User: The target is ABC-three component system middle component 2, from Gammaproteobacteria.

Target sequence: MKTIESDFIFNSPLETGVRALCILSVDHSLIFDLQQLVALDHLVVHTGDFNNGPESLHPKTQSRAGELIIRRNLIEQGLMLMEYKGLVSKLSLPNGFFYKATDLTHAFIDSMTNSYIKNLKIRSEWAIKQLKMKENDAFNIIFKKVISDWSTEFELTNIINSKAIGIHNNGA

Starting minibinder: MRKRKKYTPEERKEAKKIRKKNIALLDDYFEKRGEGYQNQGKVDLEEPARKHEAAEEALEEFPDVDD

Predicted complex (target, then binder):
């Protein structure tokens, strides 16, 4: 059984890119870095985890370890694809890279009428609204926790990789 | 690196036709993907998998035409 092939089909750069377009198209005045978009990509399809959220679009995942690293890479590849097509702008700021919608983003997303994209737009709008409003502190707390949890996993992975690289990198 | 292209009226009409065709392919792909996310069975995922390559090609040939 090749779960990697199934995961790629569910989370290919085409799919992660389109989800990012839906998120970025909600409010063109907002910019997000990669970690924020990775968190939003997860939360937008799992809005049913919140009492006041719409039903989730994706089934519950069985494991979060390893998958977060793979999803981060796929989401970054999706953003690169969309930047190449002129659907995302990547901003180089002193504190890192940020992403925003372009003038073409709405035209592309609004051209699709399928139910998945419609439901994704609704959930993206809901999620962005939660980020802007203080009255739903639960969403903002979970958003920060997801980012923190993924940062912790990234740090642990880097520690393991640094030990391996250090062992092999003695002559470098 | 993509450059915006100025089209003649005839070129605009053809580019809009290509864009409409490729949007329809992408639209169909994501409709099927939405169904795939809901299904547990792996057998029903084969059609969306075969269409993924076509959807990527449709995005590649997405003309940058002003509305």
């Amino acid at each position: 059984m090749k779960t990697i092939e199934s995961d790629f089909i569910f989370n290919s750069p085409l799919e992660t890119g389109v989800r990012a377009l839906c998120i970025l198209s909600v409010d063109h005045s907002l910019i997000f870095d990669l970690q924020q978009l990775v968190a939003l990509d997860h939360l937008v399809v799992h809005t049913g985890d919140f009492n006041n959220g719409p039903e989730s679009l994706h089934p519950k995942t069985q494991s979060r370890a390893g998958e977060l690293i793979i999803r981060r890479n796929l989401i970054e590849q999706g953003l690169m694809l969309m930047e190449y097509k002129g659907l995302v702008s990547k901003l180089s700021l002193p504190n890192g890279f940020f992403y925003k919608a372009t003038d073409l983003t709405h035209a592309f997303i609004d051209s699709m009428t399928n139910s998945y994209i419609k439901n994704l737009k609704i959930r993206s709008e809901w999620a962005i609204k939660q980020l802007k409003m203080k009255e739903n502190d639960a969403f903002n707390i979970i958003f920060k926790k997801v980012i923190s949890d993924w940062s912790t996993e990234f740090e642990l992975t880097n520690i393991i990789n640094s030990k391996a690289i250090g062992i092999h990198n003695n002559g470098a | 690196m993509r450059k915006r292209k100025k089209y003649t009226p005839e070129e605009r009409k053809e580019a809009k036709k290509i864009r409409k065709k490729n949007i329809a392919l992408l639209d169909d792909y994501f409709e099927k993907r939405g169904e795939g996310y809901q299904n547990q069975g792996k057998v029903d995922l084969e059609e969306p998998a075969r269409k993924h390559e076509a959807a990527e090609e449709a995005l590649e040939e997405f003309p940058d035409v002003d509305d």

Advisor: Every structure and every effect on binding described here comes from computation, not from experiment.

User: What happens with leucine in place of the binder's Arg33?

Advisor: This design is expected to be a much stronger binder, and it becomes the template. Arg33, in the first helix, lies against the target's Phe10 and forms a salt bridge with its Glu15. Leucine gives up the bridge and Phe10, stays beside Glu15 and reaches the target's Tyr116. Binder Val43 also gains contact with target Pro59. A compact nonpolar side chain probably suits this partly aromatic surface better than a long, charged one.

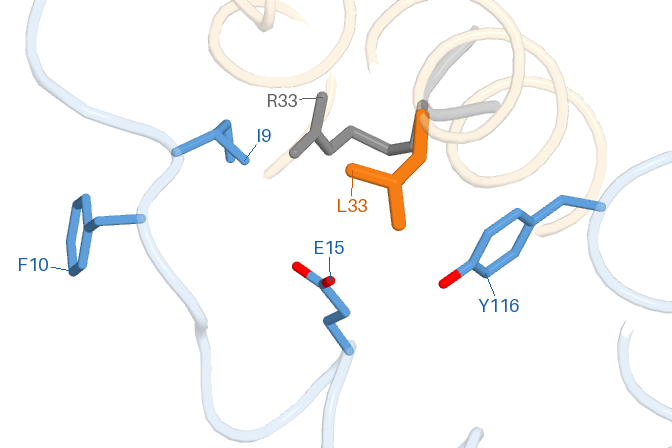
Leucine (orange) in place of Arg33 (gray), with target residues Ile9, Phe10, Glu15 and Tyr116 in blue. These views use one predicted model apiece and draw its polar contacts as dashes; the text follows the consensus of the predictions, so the two can differ.

User: On that template, what about methionine in place of Phe30?

Advisor: The modelled interface deteriorates sharply, so Phe30 stays. Its ring projects from the first helix among the target's Glu15, Val18, Met112, Tyr116 and Ile117. Methionine loses Glu15 and Met112, and binder Leu33 parts from target Tyr116. Although also hydrophobic, a slender, flexible chain apparently cannot fill this site as a broad ring does.

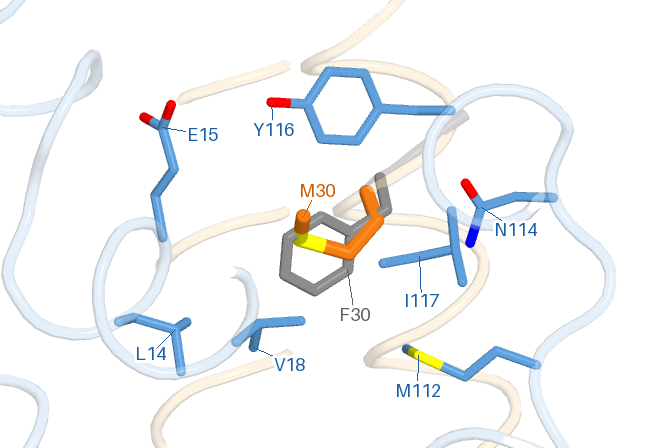
Methionine in place of Phe30, with target Glu15, Val18, Met112, Tyr116 and Ile117.

User: And tryptophan in place of Ala55?

Advisor: Predicted binding is about the same, and the template keeps alanine. Ala55, in the second helix, only grazes the target's Leu14, whereas tryptophan meets its Ile9. Binder Tyr29 also gains contact with Ile9, but binder Gln38 and Val43 lose their hold on the target loop from Ser56 to Pro59. The gains and losses may cancel.

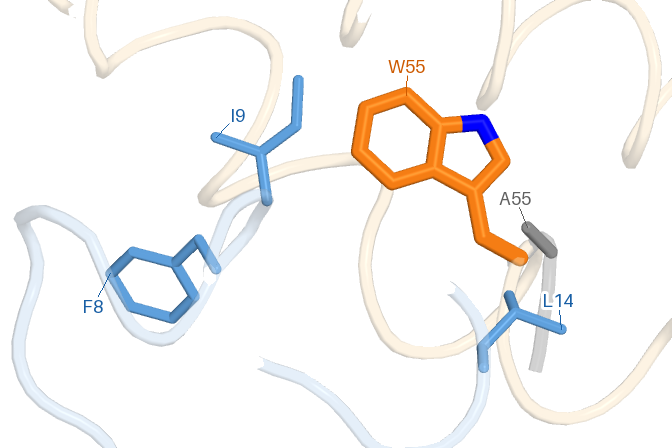
Tryptophan in place of Ala55, with target Phe8, Ile9 and Leu14.

User: How does lysine in place of Gln38 fare?

Advisor: The modelled interface is no better or worse. Gln38, in the first helix, hydrogen bonds to the backbone of target Ser56 and Leu57, while lysine finds no lasting partner. Those bonds seem to add little, perhaps because water can satisfy the same groups.

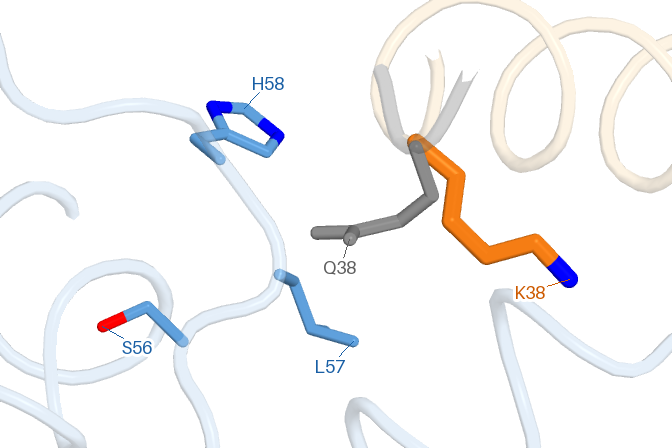
Lysine in place of Gln38, with target Ser56, Leu57 and His58.

User: What does valine in place of Ile23 do?

Advisor: It leaves expected binding essentially unchanged. Both branched side chains reach from the first helix to the target's Ser111, so isoleucine's extra carbon appears dispensable. The template retains Ile23.

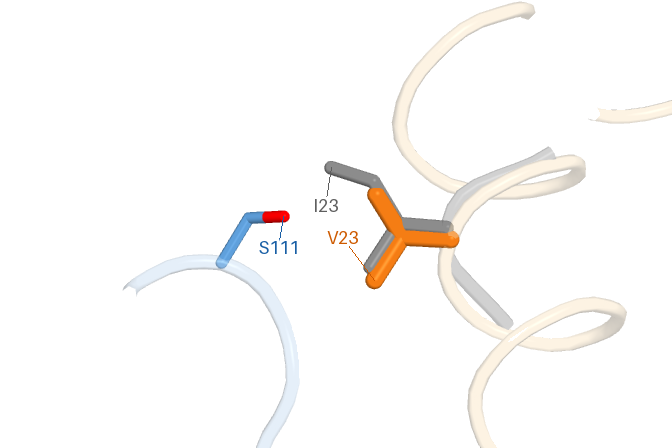
Valine in place of Ile23, with target Ser111.

User: What about arginine in place of His52?

Advisor: This design is expected to be a weaker binder, and the mutation is dropped. His52, in the second helix, rests against the target's Ile9 and Ser12 and hydrogen bonds to the serine. Arginine trades all this for a bond to the backbone of target Phe8. The short polar ring likely fits beside Ser12 in a way the longer arginine cannot.

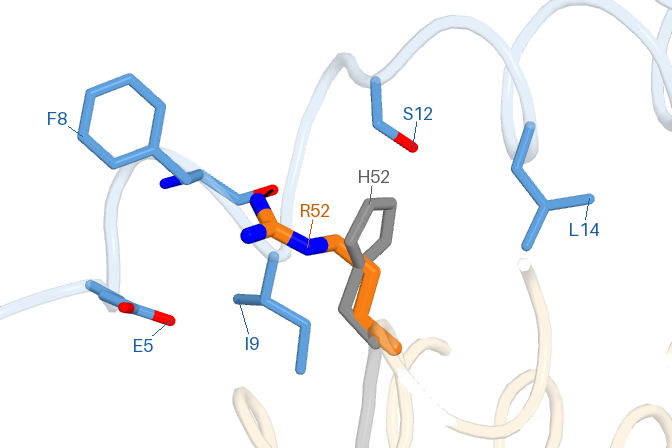
Arginine in place of His52, with target Phe8, Ile9 and Ser12.

User: And leucine in place of Phe62?

Advisor: The modelled interface improves, and this design, carrying Leu33 and Leu62, becomes the template. Either side chain, in the loop after the second helix, contacts the target's Phe108. With leucine there, binder Leu26 and Phe30 also reach target Leu14, suggesting that the smaller residue lets the neighbouring hydrophobic surfaces settle together.

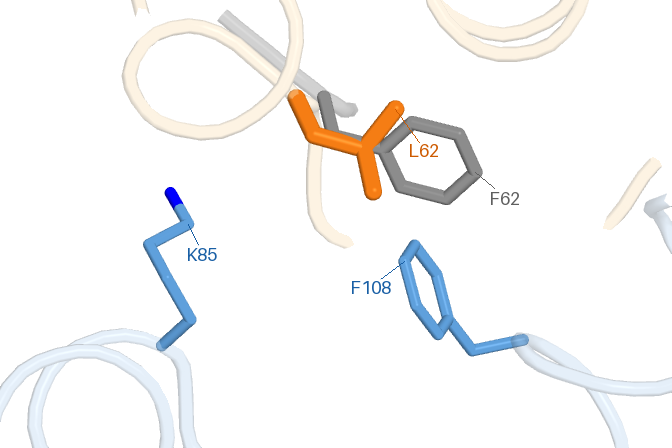
Leucine in place of Phe62, with target Lys85 and Phe108.

User: How does methionine in place of Ile23 compare with that template?

Advisor: The two are predicted to bind about equally, so isoleucine stays. Both residues touch the target's Phe108 and Ser111. Together with the valine result, this suggests that the position accepts nonpolar side chains of several shapes.

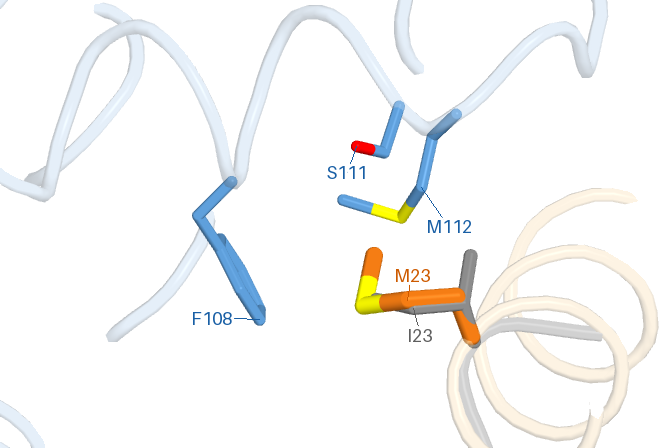
Methionine in place of Ile23, with target Phe108, Ser111 and Met112.

User: What comes of asparagine in place of Asp44?

Advisor: Expected binding holds steady. This position lies in the loop between the binder's helices, and neither residue makes a persistent contact with the target, which probably explains why removing the charge matters so little.

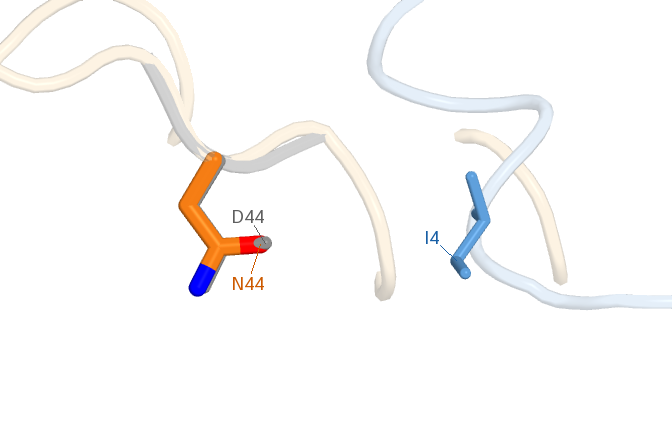
Asparagine in place of Asp44, with target Ile4.

User: What about leucine in place of Ala55?

Advisor: The design is expected to be a far weaker binder, so alanine remains. Leucine makes fuller contact with target Leu14, but binder His52 loses target Ser12, hydrogen bond included, and binder Val43 leaves target Pro59. Bulk directed at Leu14 may wedge the surfaces apart. Size alone cannot be the cause, since tryptophan, which meets target Ile9 instead, is tolerated on the earlier template.

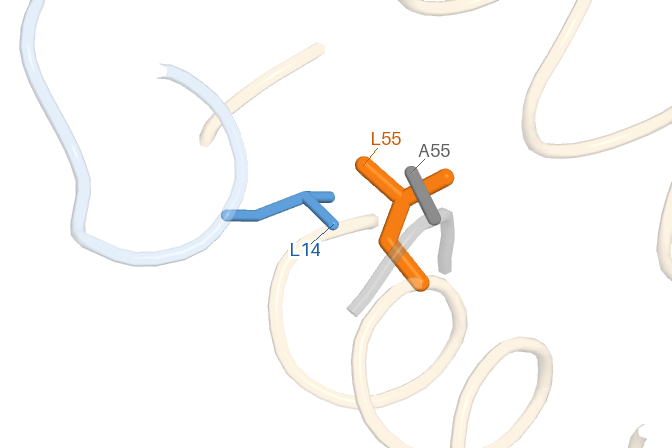
Leucine in place of Ala55, with target Leu14.

User: And arginine in place of Glu31?

Advisor: The modelled interface is about as good as before. Glu31, in the first helix, touches the target's Asn114 and hydrogen bonds to the backbone of its Ser115. Arginine keeps only the Asn114 contact, so neither that bond nor the sign of the charge looks important.

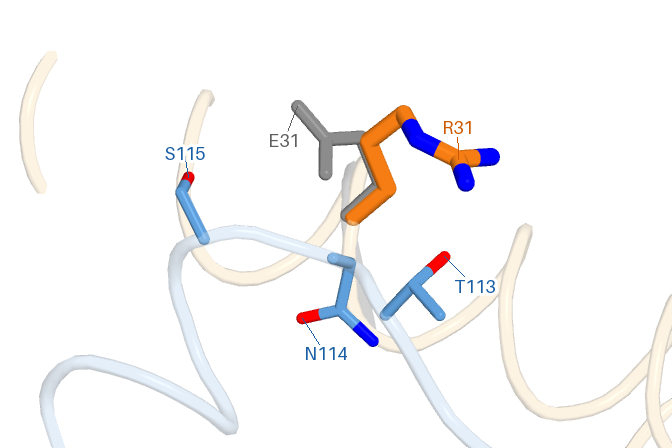
Arginine in place of Glu31, with target Thr113, Asn114 and Ser115.

User: What happens with alanine in place of Asp27?

Advisor: Predicted binding hardly moves. From the first helix, Asp27 lies along the target's Met112, Thr113 and Asn114, hydrogen bonding to the backbone and side chains of the threonine and asparagine. Alanine still touches Met112 and Asn114 but forms none of those bonds. The cost of stripping water from aspartate may offset what its bonds provide.

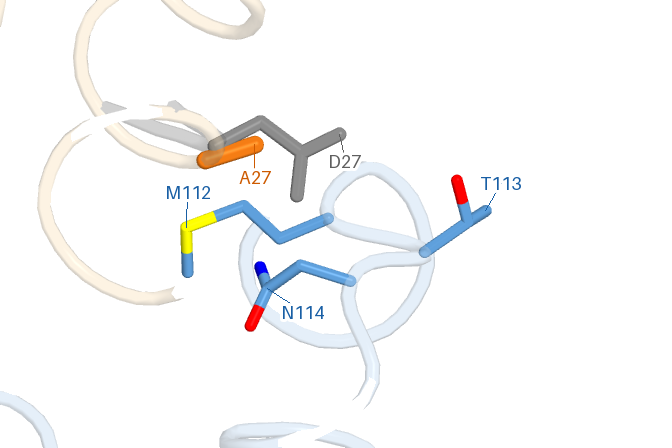
Alanine in place of Asp27, with target Met112, Thr113 and Asn114.

User: How about phenylalanine in place of Arg19?

Advisor: This design is expected to bind much like the template. Arg19, in the first helix, just brushes the target's Phe108, and phenylalanine leans on its Ser111 instead. A small polar serine presumably offers the ring little hydrophobic surface.

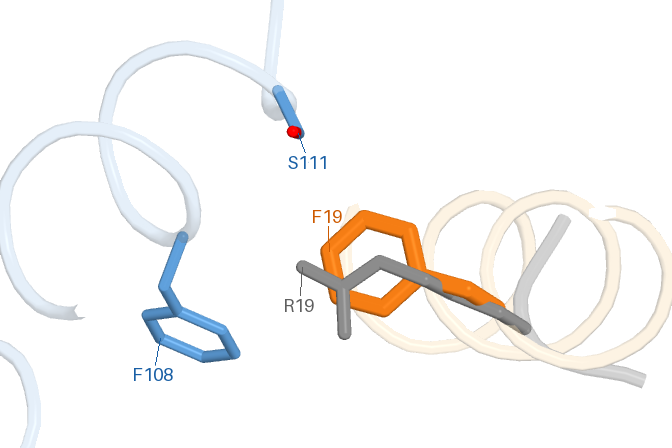
Phenylalanine in place of Arg19, with target Phe108 and Ser111.

User: What does tryptophan in place of Gly34 do?

Advisor: The modelled interface neither improves nor deteriorates. Gly34, in the first helix, scarcely reaches target Tyr116, while tryptophan spreads over the target's Leu57, Ser115, Tyr116 and Asn119. However, binder Leu26, Phe30 and Tyr37 lose their packing against target Leu14, Ile117 and Glu15, respectively. The new surface seems to come at the expense of the existing fit.

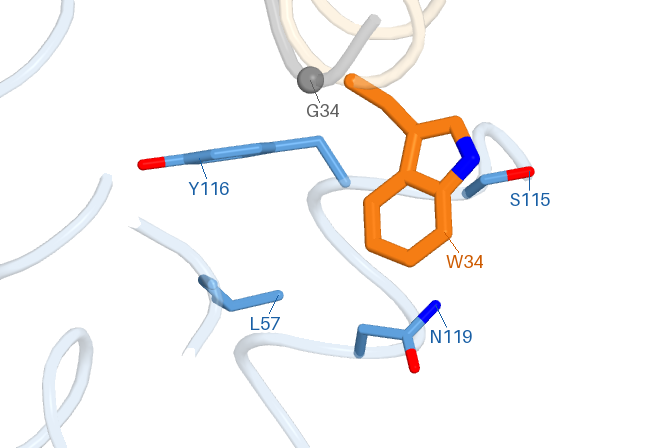
Tryptophan in place of Gly34, with target Leu57, Ser115, Tyr116 and Asn119.

User: And aspartate in place of Leu62?

Advisor: The modelled interface deteriorates, and the template keeps leucine. Aspartate hydrogen bonds through its backbone to target Lys85 but abandons target Phe108, while binder Leu26 loses target Leu14. As phenylalanine and leucine both cover Phe108, the likely problem is a charged group where that ring favors a nonpolar neighbour.

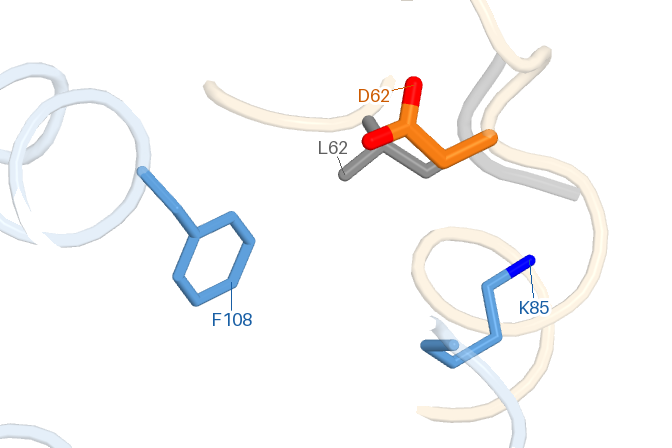
Aspartate in place of Leu62, with target Lys85 and Phe108.

User: What about tyrosine in place of Asp27?

Advisor: No real change in binding is predicted. Tyrosine covers the same target loop, Met112 to Asn114, and bonds to Asn114 through its own backbone, but aspartate's hydrogen bond network disappears. As with alanine, that network appears replaceable.

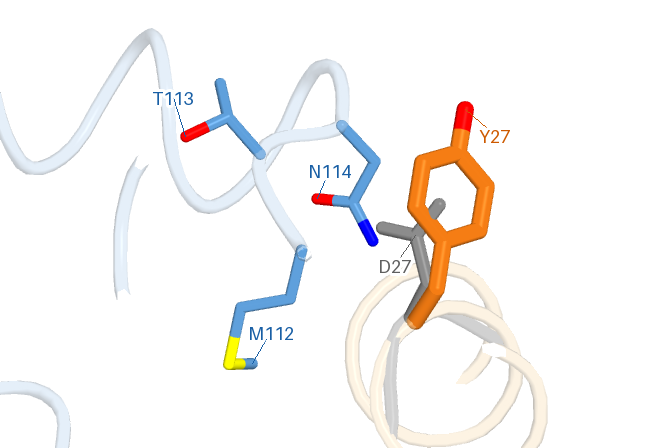
Tyrosine in place of Asp27, with target Met112, Thr113 and Asn114.

User: How does phenylalanine in place of Leu45 fare?

Advisor: The modelled interface comes out about level with the template's. Leu45, in the binder's connecting loop, sits against target Phe10, whereas phenylalanine meets target Phe8. Swapping one aromatic partner for another looks like an even trade.

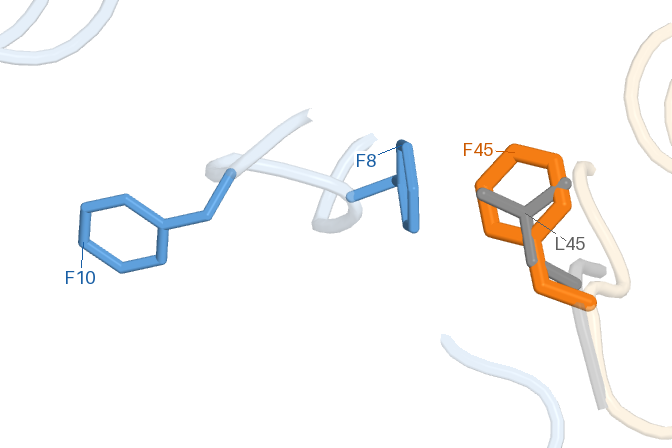
Phenylalanine in place of Leu45, with target Phe8 and Phe10.

User: And arginine in place of Gln38?

Advisor: Expected binding is again similar, and the template stands. Gln38 has no stable target partner in this template, and arginine only skims the target's Ser115. Like the lysine mutation, this suggests that the position contributes little.

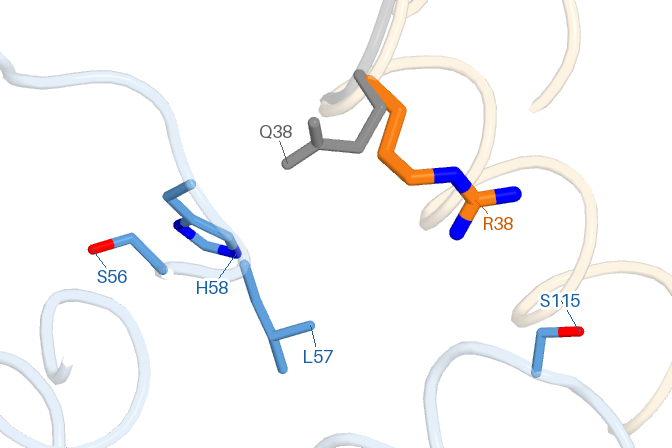
Arginine in place of Gln38, with target Ser56, Leu57, His58 and Ser115.

User: Which design is best overall?

Advisor: It is the one with leucine in place of both Arg33 and Phe62. It is expected to be a much stronger binder than the starting design, and its interface is predicted with confidence.

Its sequence: MRKRKKYTPEERKEAKKIRKKNIALLDDYFEKLGEGYQNQGKVDLEEPARKHEAAEEALEELPDVDD

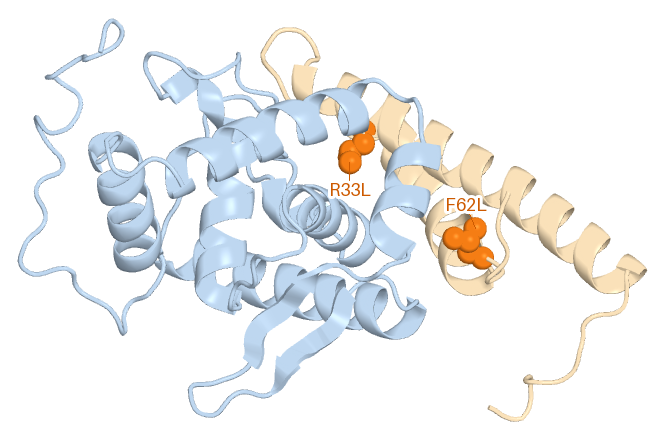
The whole complex, with the target in pale blue, the binder in pale orange and binder Leu33 and Leu62 as orange spheres.

User: What does this target want from a binder?

Advisor: The predictions favor closely fitted nonpolar side chains over the target's Leu14, Val18, Phe108, Tyr116 and Ile117. On the binder, that means phenylalanine over methionine at 30, leucine over arginine at 33, and leucine over phenylalanine or aspartate at 62. They also favor histidine at 52, bonded to target Ser12. Binder Leu26, Tyr29 and Leu59 extend the hydrophobic contact, and binder Tyr37 hydrogen bonds to target Glu15, though no mutation tests these residues.

The changes to avoid, by these models, are thinning the ring at 30 to a flexible chain, arginine at 52, a negative charge at 62 and leucine at 55, where alanine suffices. Binder positions 19, 23, 27, 31, 34, 38, 44 and 45 tolerate the mutations tried without benefiting from them, so added bulk or hydrogen bonds there appear to count for less than the fit at the hydrophobic centre.